# Editing an antibody against cold shock protein Y4CH

Target, the bacterial probable cold shock protein Y4CH (residues unprefixed): MASGTVKWFNSTKGFGFIAPDDGSPDVFVHISAVERAGLSTLKEGQKVSFEATQDRRSGKTSADNLRAL

Starting antibody Fv (heavy chain H:, light chain L:, each numbered sequentially): VH: QVQLVQSGAEVKKPGASVKVSCKASGYNLFYLLIHWVRQAPGQGLEWMGRISLYLDYTKYAPRLQDRVTMTRDTSTSTVYMELSSLRSEDTAVYYCARPGDGEEDDGAGLAYWGQGTTVTVSS VL: DVVMTQSPLSLPVTLGQPASISCKSSQSLLDDKGNNYLNWFQQRPGQSPRRLIYKGSDRVSGVPDRFSGSGSGTDFTLKISRVEAEDVGVYYCMQILQVPFTFGQGTRLEIK

All complexes here are computed models, and the binding outcomes drawn from them are predictions, not measurements.

## The heavy-chain loops

What happens when H:Leu110, in CDR-H3, changes to Glu?

Result: The variant comes out about level with the starting design in the prediction, so the start remains the incumbent, or best design so far. Leucine rests against Thr12, whereas glutamate finds no lasting partner. Contacts shift elsewhere, and a new H:Glu103 salt bridge to Lys60 may help offset the loss.

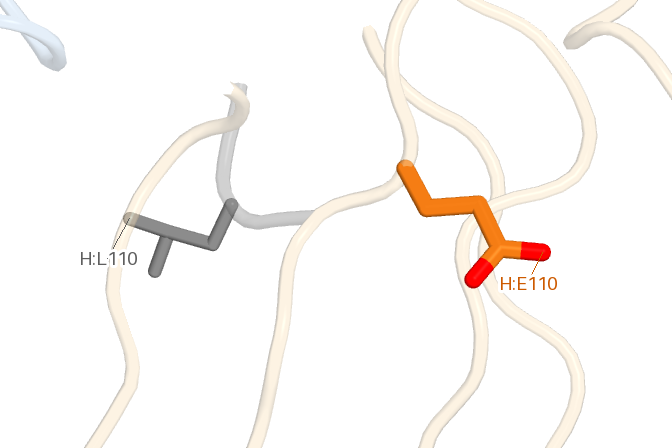
H:Leu110 to Glu, overlaid on the new pose, with the old side chain gray, the new one orange and no target residue (otherwise blue) near enough to draw. Each close-up shows one of several predicted models, with close polar atoms joined by dashes; the description keeps to bonds found in a majority of the models.

How does H:Tyr57 to Arg fare in CDR-H2?

Result: It comes out far behind in the prediction and is dropped. Tyrosine lies against His30, Ile31, Ser32 and Glu35, and hydrogen-bonds to Glu35. The arginine variant cannot be placed reliably, suggesting that this largely helical patch suits a ring better than a flexible, charged chain.

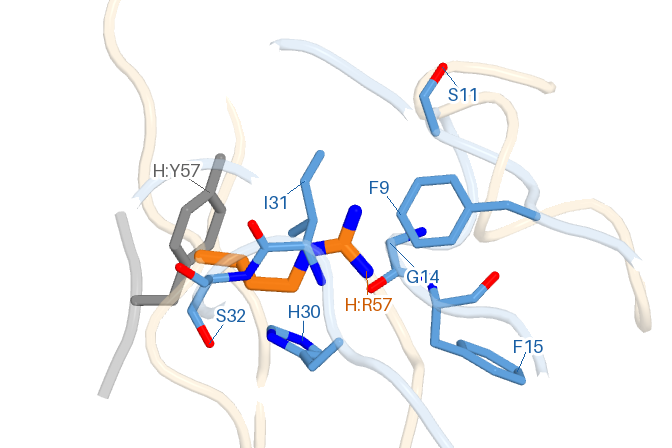
H:Tyr57 to Arg, laid onto the earlier pose near His30, Ile31 and Ser32.

What about H:Leu33 to Lys in CDR-H1?

Result: The prediction puts it far behind, and leucine stays. H:Leu33 nestles against Lys13 and Gly14 and shares a backbone-to-backbone hydrogen bond with Lys13. Lysine yields no dependable complex, perhaps because it brings positive charge into a snug site beside another lysine.

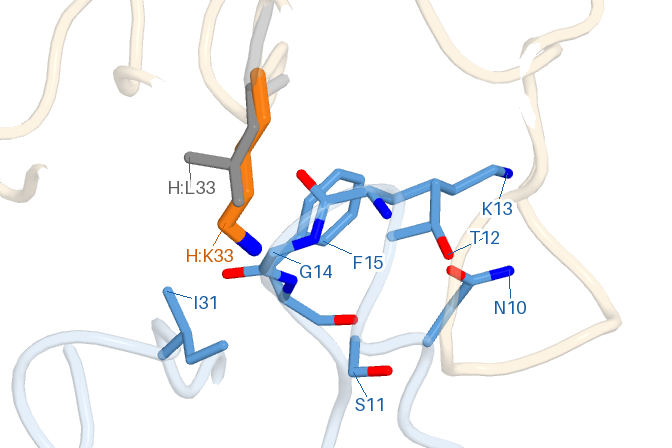
H:Leu33 to Lys, laid onto the earlier pose near Lys13, Gly14 and Phe15.

## CDR-L1 and CDR-H2

What does L:Lys33 to Asn do in CDR-L1?

Result: This variant comes out ahead in the prediction and becomes the incumbent. Lysine touches Glu44 and forms a salt bridge with it; asparagine instead hydrogen-bonds to its backbone. A short, neutral side chain may cost less to hold still against this target loop.

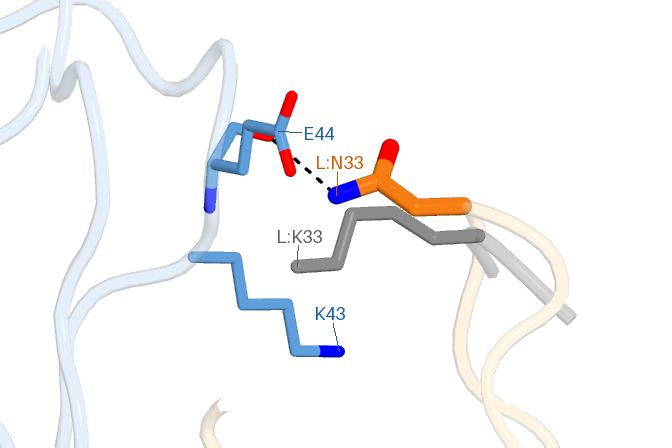
L:Lys33 to Asn, with Lys43 and Glu44.

How does H:Arg50 to Gln, in CDR-H2, compare?

Result: It falls behind in the prediction and is not kept. Arginine both hydrogen-bonds to the Ser11 backbone and pairs with the charge of Glu35. The shorter, neutral glutamine only grazes Ile31, and new L:Ile96 contacts with Ser11 and Thr12 apparently do not compensate.

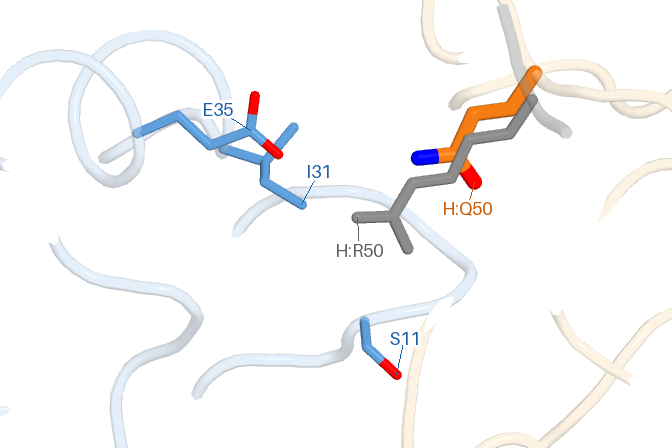
H:Arg50 to Gln, with Ser11, Ile31 and Glu35.

## CDR-H3 and CDR-H1

What follows from H:Glu103 to Pro in CDR-H3?

Result: The variant comes out behind in the prediction, so glutamate stays. The H:Glu103 backbone hydrogen-bonds to Asn10 and Lys13. Proline holds no steady contact, and neighbouring H:Glu104 stops resting on Trp8. Proline restricts the backbone and lacks an amide hydrogen, either of which could unsettle this loop.

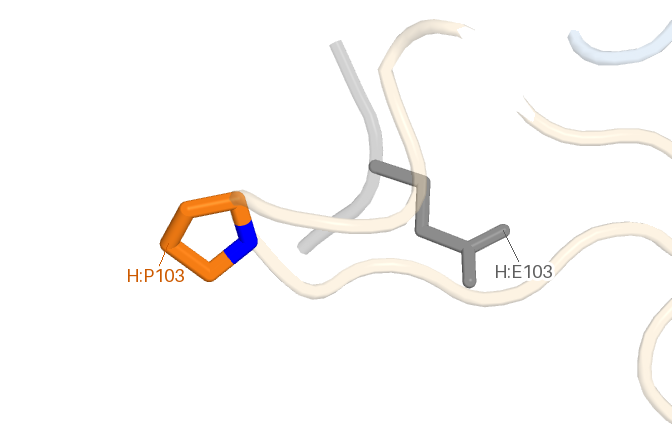
H:Glu103 to Pro, overlaid on the new pose, with no target residue near enough to draw.

What if H:Pro99 to Glu accompanies H:Gly102 to Trp in CDR-H3?

Result: The pair lands behind in the prediction and is discarded. H:Glu99 still meets Thr12 and Lys13, and H:Trp102, like glycine, only brushes Lys13. However, H:Leu33 loses its backbone bond to Lys13, while H:Leu32 and H:His35 lose packing. A disturbed CDR-H1 may be the cost, though neither edit can be singled out.

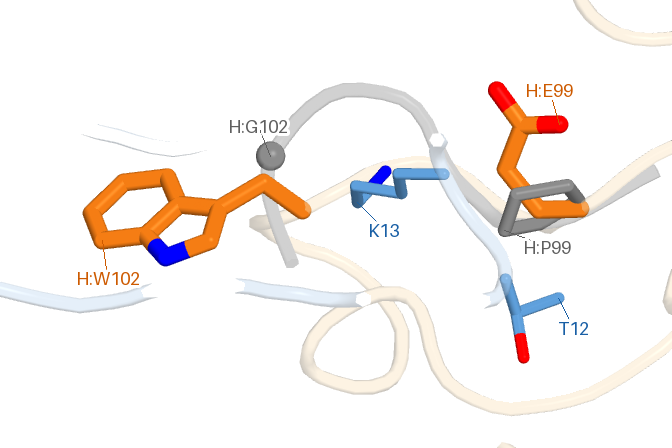
H:Pro99 to Glu and H:Gly102 to Trp, with Thr12 and Lys13.

And H:Pro99 to Phe alone?

Result: It comes out far behind in the prediction and is dropped. Proline fits against Thr12 and Lys13, while phenylalanine leaves the binder without a reliable placement. The site may need proline's compactness or the loop shape it imposes.

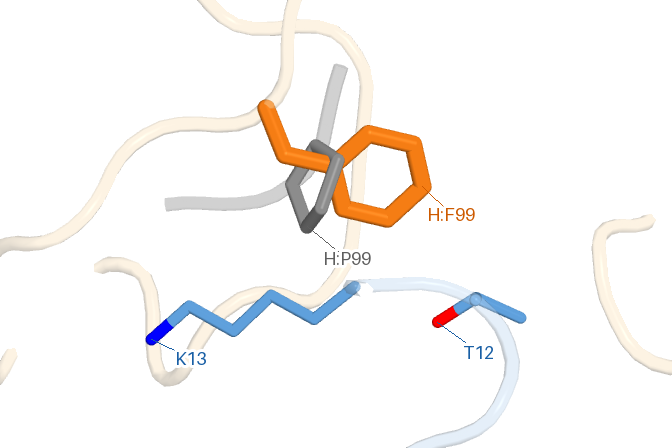
H:Pro99 to Phe, with Thr12 and Lys13.

How do H:Leu32 to Met in CDR-H1 and H:Gly102 to Asp in CDR-H3 fare together?

Result: They come out ahead in the prediction, and both enter the incumbent. Methionine lies against Lys13 as leucine does, and aspartate, like glycine, scarcely reaches it. These contacts do not explain the gain or show which edit supplies it.

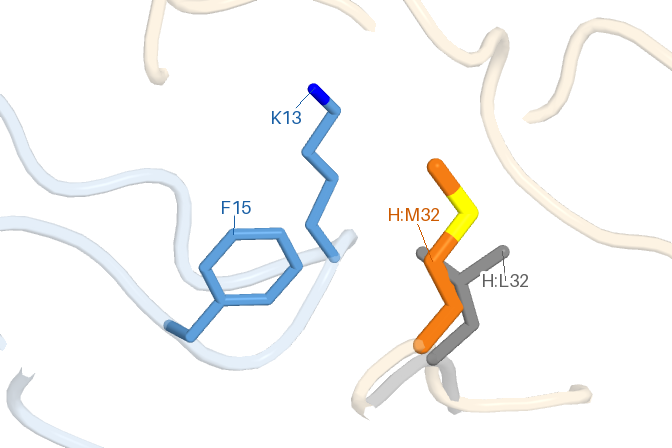
H:Leu32 to Met, with Lys13 and Phe15.

What comes of pairing H:Arg50 to Tyr with H:Pro99 to Tyr?

Result: The prediction leaves this variant far behind, and neither edit is kept. No trustworthy pose emerges to show what replaces arginine's links to Ser11 and Glu35, or proline's fit against Thr12 and Lys13. Either bulky ring could be responsible.

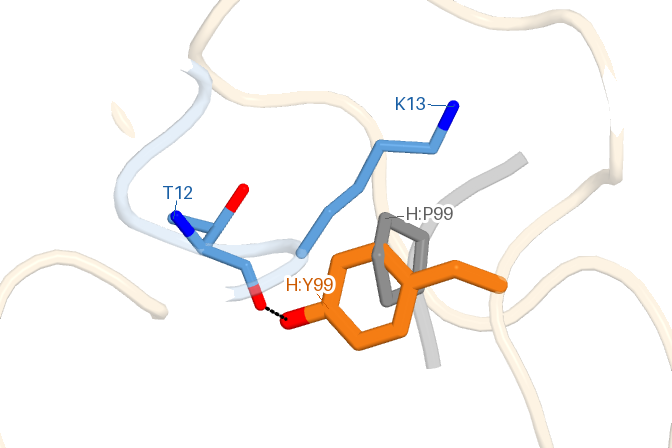
H:Pro99 to Tyr, with Thr12 and Lys13.

Where does H:Glu103 to Leu land?

Result: Far behind in the prediction, so the incumbent stands. Leucine keeps the backbone bond to Lys13 but not the one to Asn10. H:Asp101 also loses its bond to Lys13, and H:Asp106 its salt bridge with Lys43. As with proline here, the loop appears to rearrange.

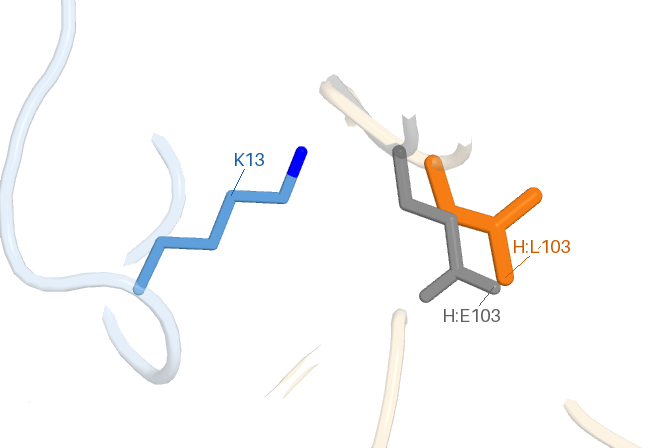
H:Glu103 to Leu, with Lys13.

What if H:Glu103 to Leu comes with the reversal H:Met32 to Leu?

Result: This also comes out far behind in the prediction and is set aside. H:Leu103 trades the backbone bonds for packing against Phe15, H:Leu32 lacks methionine's contact with Lys13, and H:Leu33 loses its backbone bond. The preceding variant suggests that H:Leu103 alone could account for a large setback.

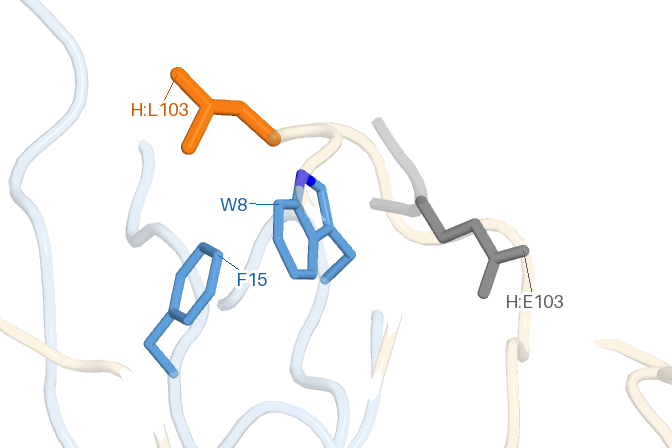
H:Glu103 to Leu, with the old binder laid onto the new pose near Trp8 and Phe15.

How does H:Leu33 to Phe compare?

Result: It finishes far behind in the prediction, and leucine remains. Leucine's fit against Lys13 and Gly14 gives way to an uncertain pose. Since lysine fares similarly, this position seems to favor a modestly sized, nonpolar side chain.

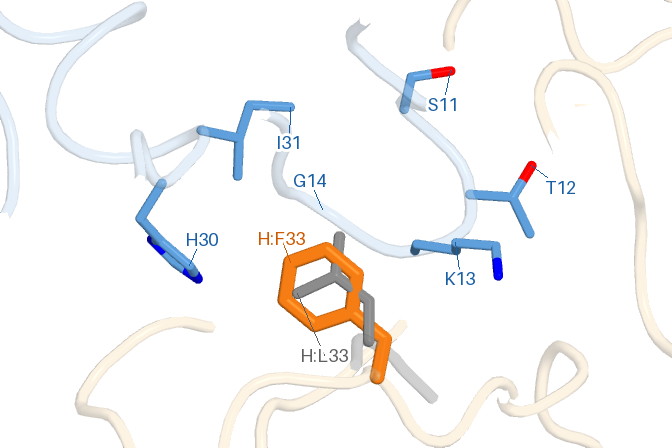
H:Leu33 to Phe, with Lys13, Gly14, His30 and Ile31.

## CDR-H2 and CDR-H3

What does H:Leu55 to Pro do in CDR-H2?

Result: The variant comes out far ahead in the prediction and becomes the incumbent. Both residues sit against His30, but H:Tyr31 now also meets His30, through packing and a backbone hydrogen bond, and H:Leu33 reaches Ile31. Proline may stiffen CDR-H2 in a shape that lets CDR-H1 settle closer.

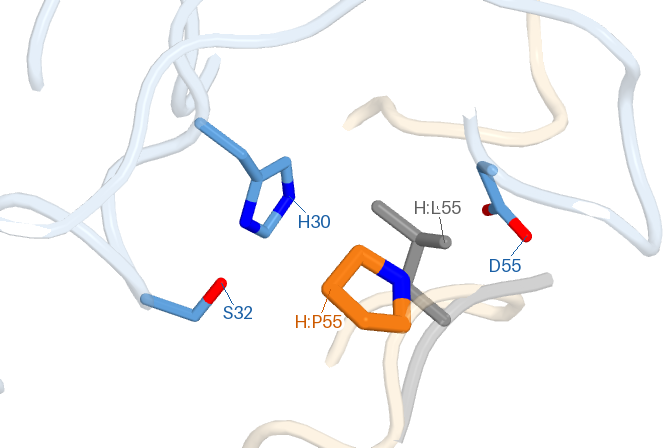
H:Leu55 to Pro, with His30, Ser32 and Asp55.

What about H:Pro55 to Met together with H:Gly100 to Thr in CDR-H3?

Result: The pair falls far behind in the prediction and is dropped. Methionine still touches His30, and threonine, like glycine, merely skims Lys13. Yet H:Tyr31 loses its contacts with His30 and Ser58. That fits a shaping role for proline, although threonine may contribute.

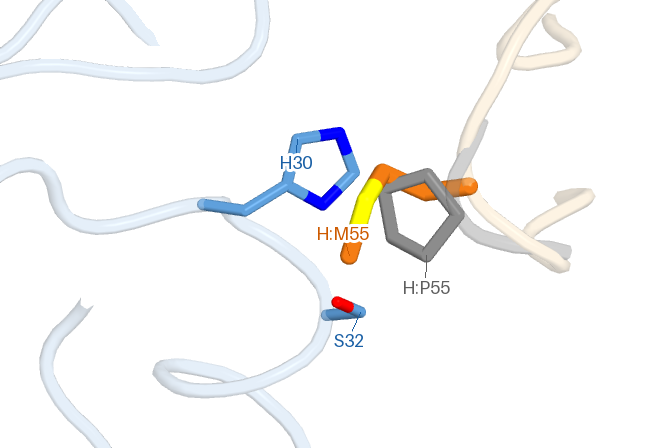
H:Pro55 to Met, with His30 and Ser32.

How does H:Arg50 to Tyr fare by itself?

Result: The prediction places it far behind, so arginine stays. Tyrosine gives up the Ser11 hydrogen bond and Glu35 salt bridge for a glancing touch on Ile31. H:Lys59 picks up Glu35, but apparently cannot replace arginine's reach across both sites.

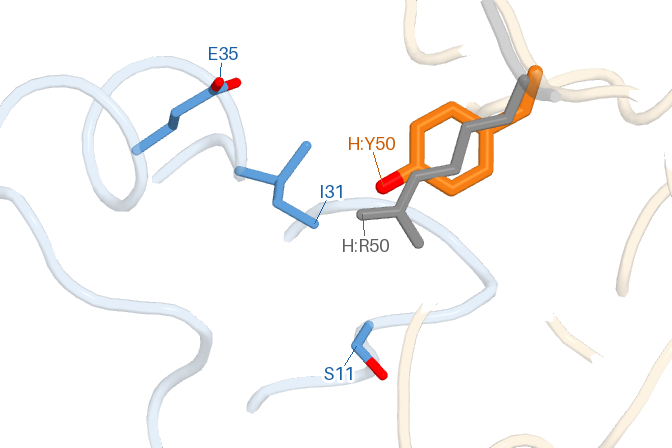
H:Arg50 to Tyr, with Ser11, Ile31 and Glu35.

What happens with H:Asp106 to Ser in CDR-H3?

Result: It comes out about even in the prediction, and the incumbent is retained. Aspartate touches Asn10, hydrogen-bonds to Ser11 and pairs with Lys43, whereas serine only brushes Phe9 and Asn10. L:Asp31 and L:Tyr37 also lose their bonds to Lys43, while L:Phe101 gains contact with Thr12. The contacts do not explain why these losses matter so little.

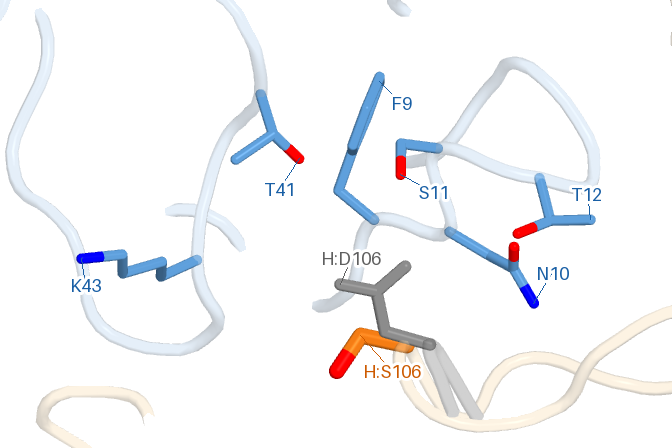
H:Asp106 to Ser, with Phe9, Asn10, Ser11 and Lys43.

## The whole interface

The best design carries L:Lys33 to Asn, H:Leu32 to Met, H:Gly102 to Asp and H:Leu55 to Pro. It comes out far ahead of the start in the prediction, with a confidently modelled interface.

Its sequence: VH: QVQLVQSGAEVKKPGASVKVSCKASGYNLFYMLIHWVRQAPGQGLEWMGRISLYPDYTKYAPRLQDRVTMTRDTSTSTVYMELSSLRSEDTAVYYCARPGDDEEDDGAGLAYWGQGTTVTVSS VL: DVVMTQSPLSLPVTLGQPASISCKSSQSLLDDNGNNYLNWFQQRPGQSPRRLIYKGSDRVSGVPDRFSGSGSGTDFTLKISRVEAEDVGVYYCMQILQVPFTFGQGTRLEIK

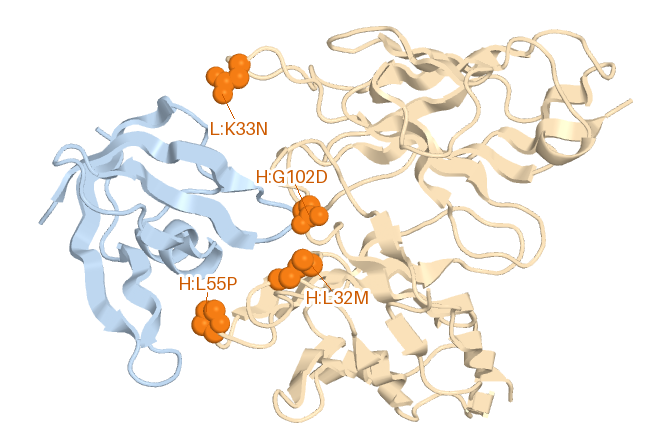
The final complex, with the target pale blue, the binder pale orange and side chains that differ from the start as orange spheres.

The predictions favor a binder that holds both the Asn10 to Phe15 stretch and the His30 to Glu35 patch. At the first, they favor compact, nonpolar H:Leu33 and H:Pro99, with glutamate at H:103 supporting the backbone bonds of CDR-H3. At the second, they favor aromatic H:Tyr57 and rigid H:Pro55. Long, positive H:Arg50 spans the two regions, as does the unedited H:Tyr31.

Neutral L:Asn33 is preferred to lysine beside Glu44, and H:Met32 and H:Asp102 are favored as a pair. Serine at H:106 and glutamate at H:110 appear tolerated. The predictions argue against lysine or phenylalanine at H:33, aromatic rings at H:99, arginine at H:57, proline or leucine at H:103, and glutamine or tyrosine in place of H:Arg50.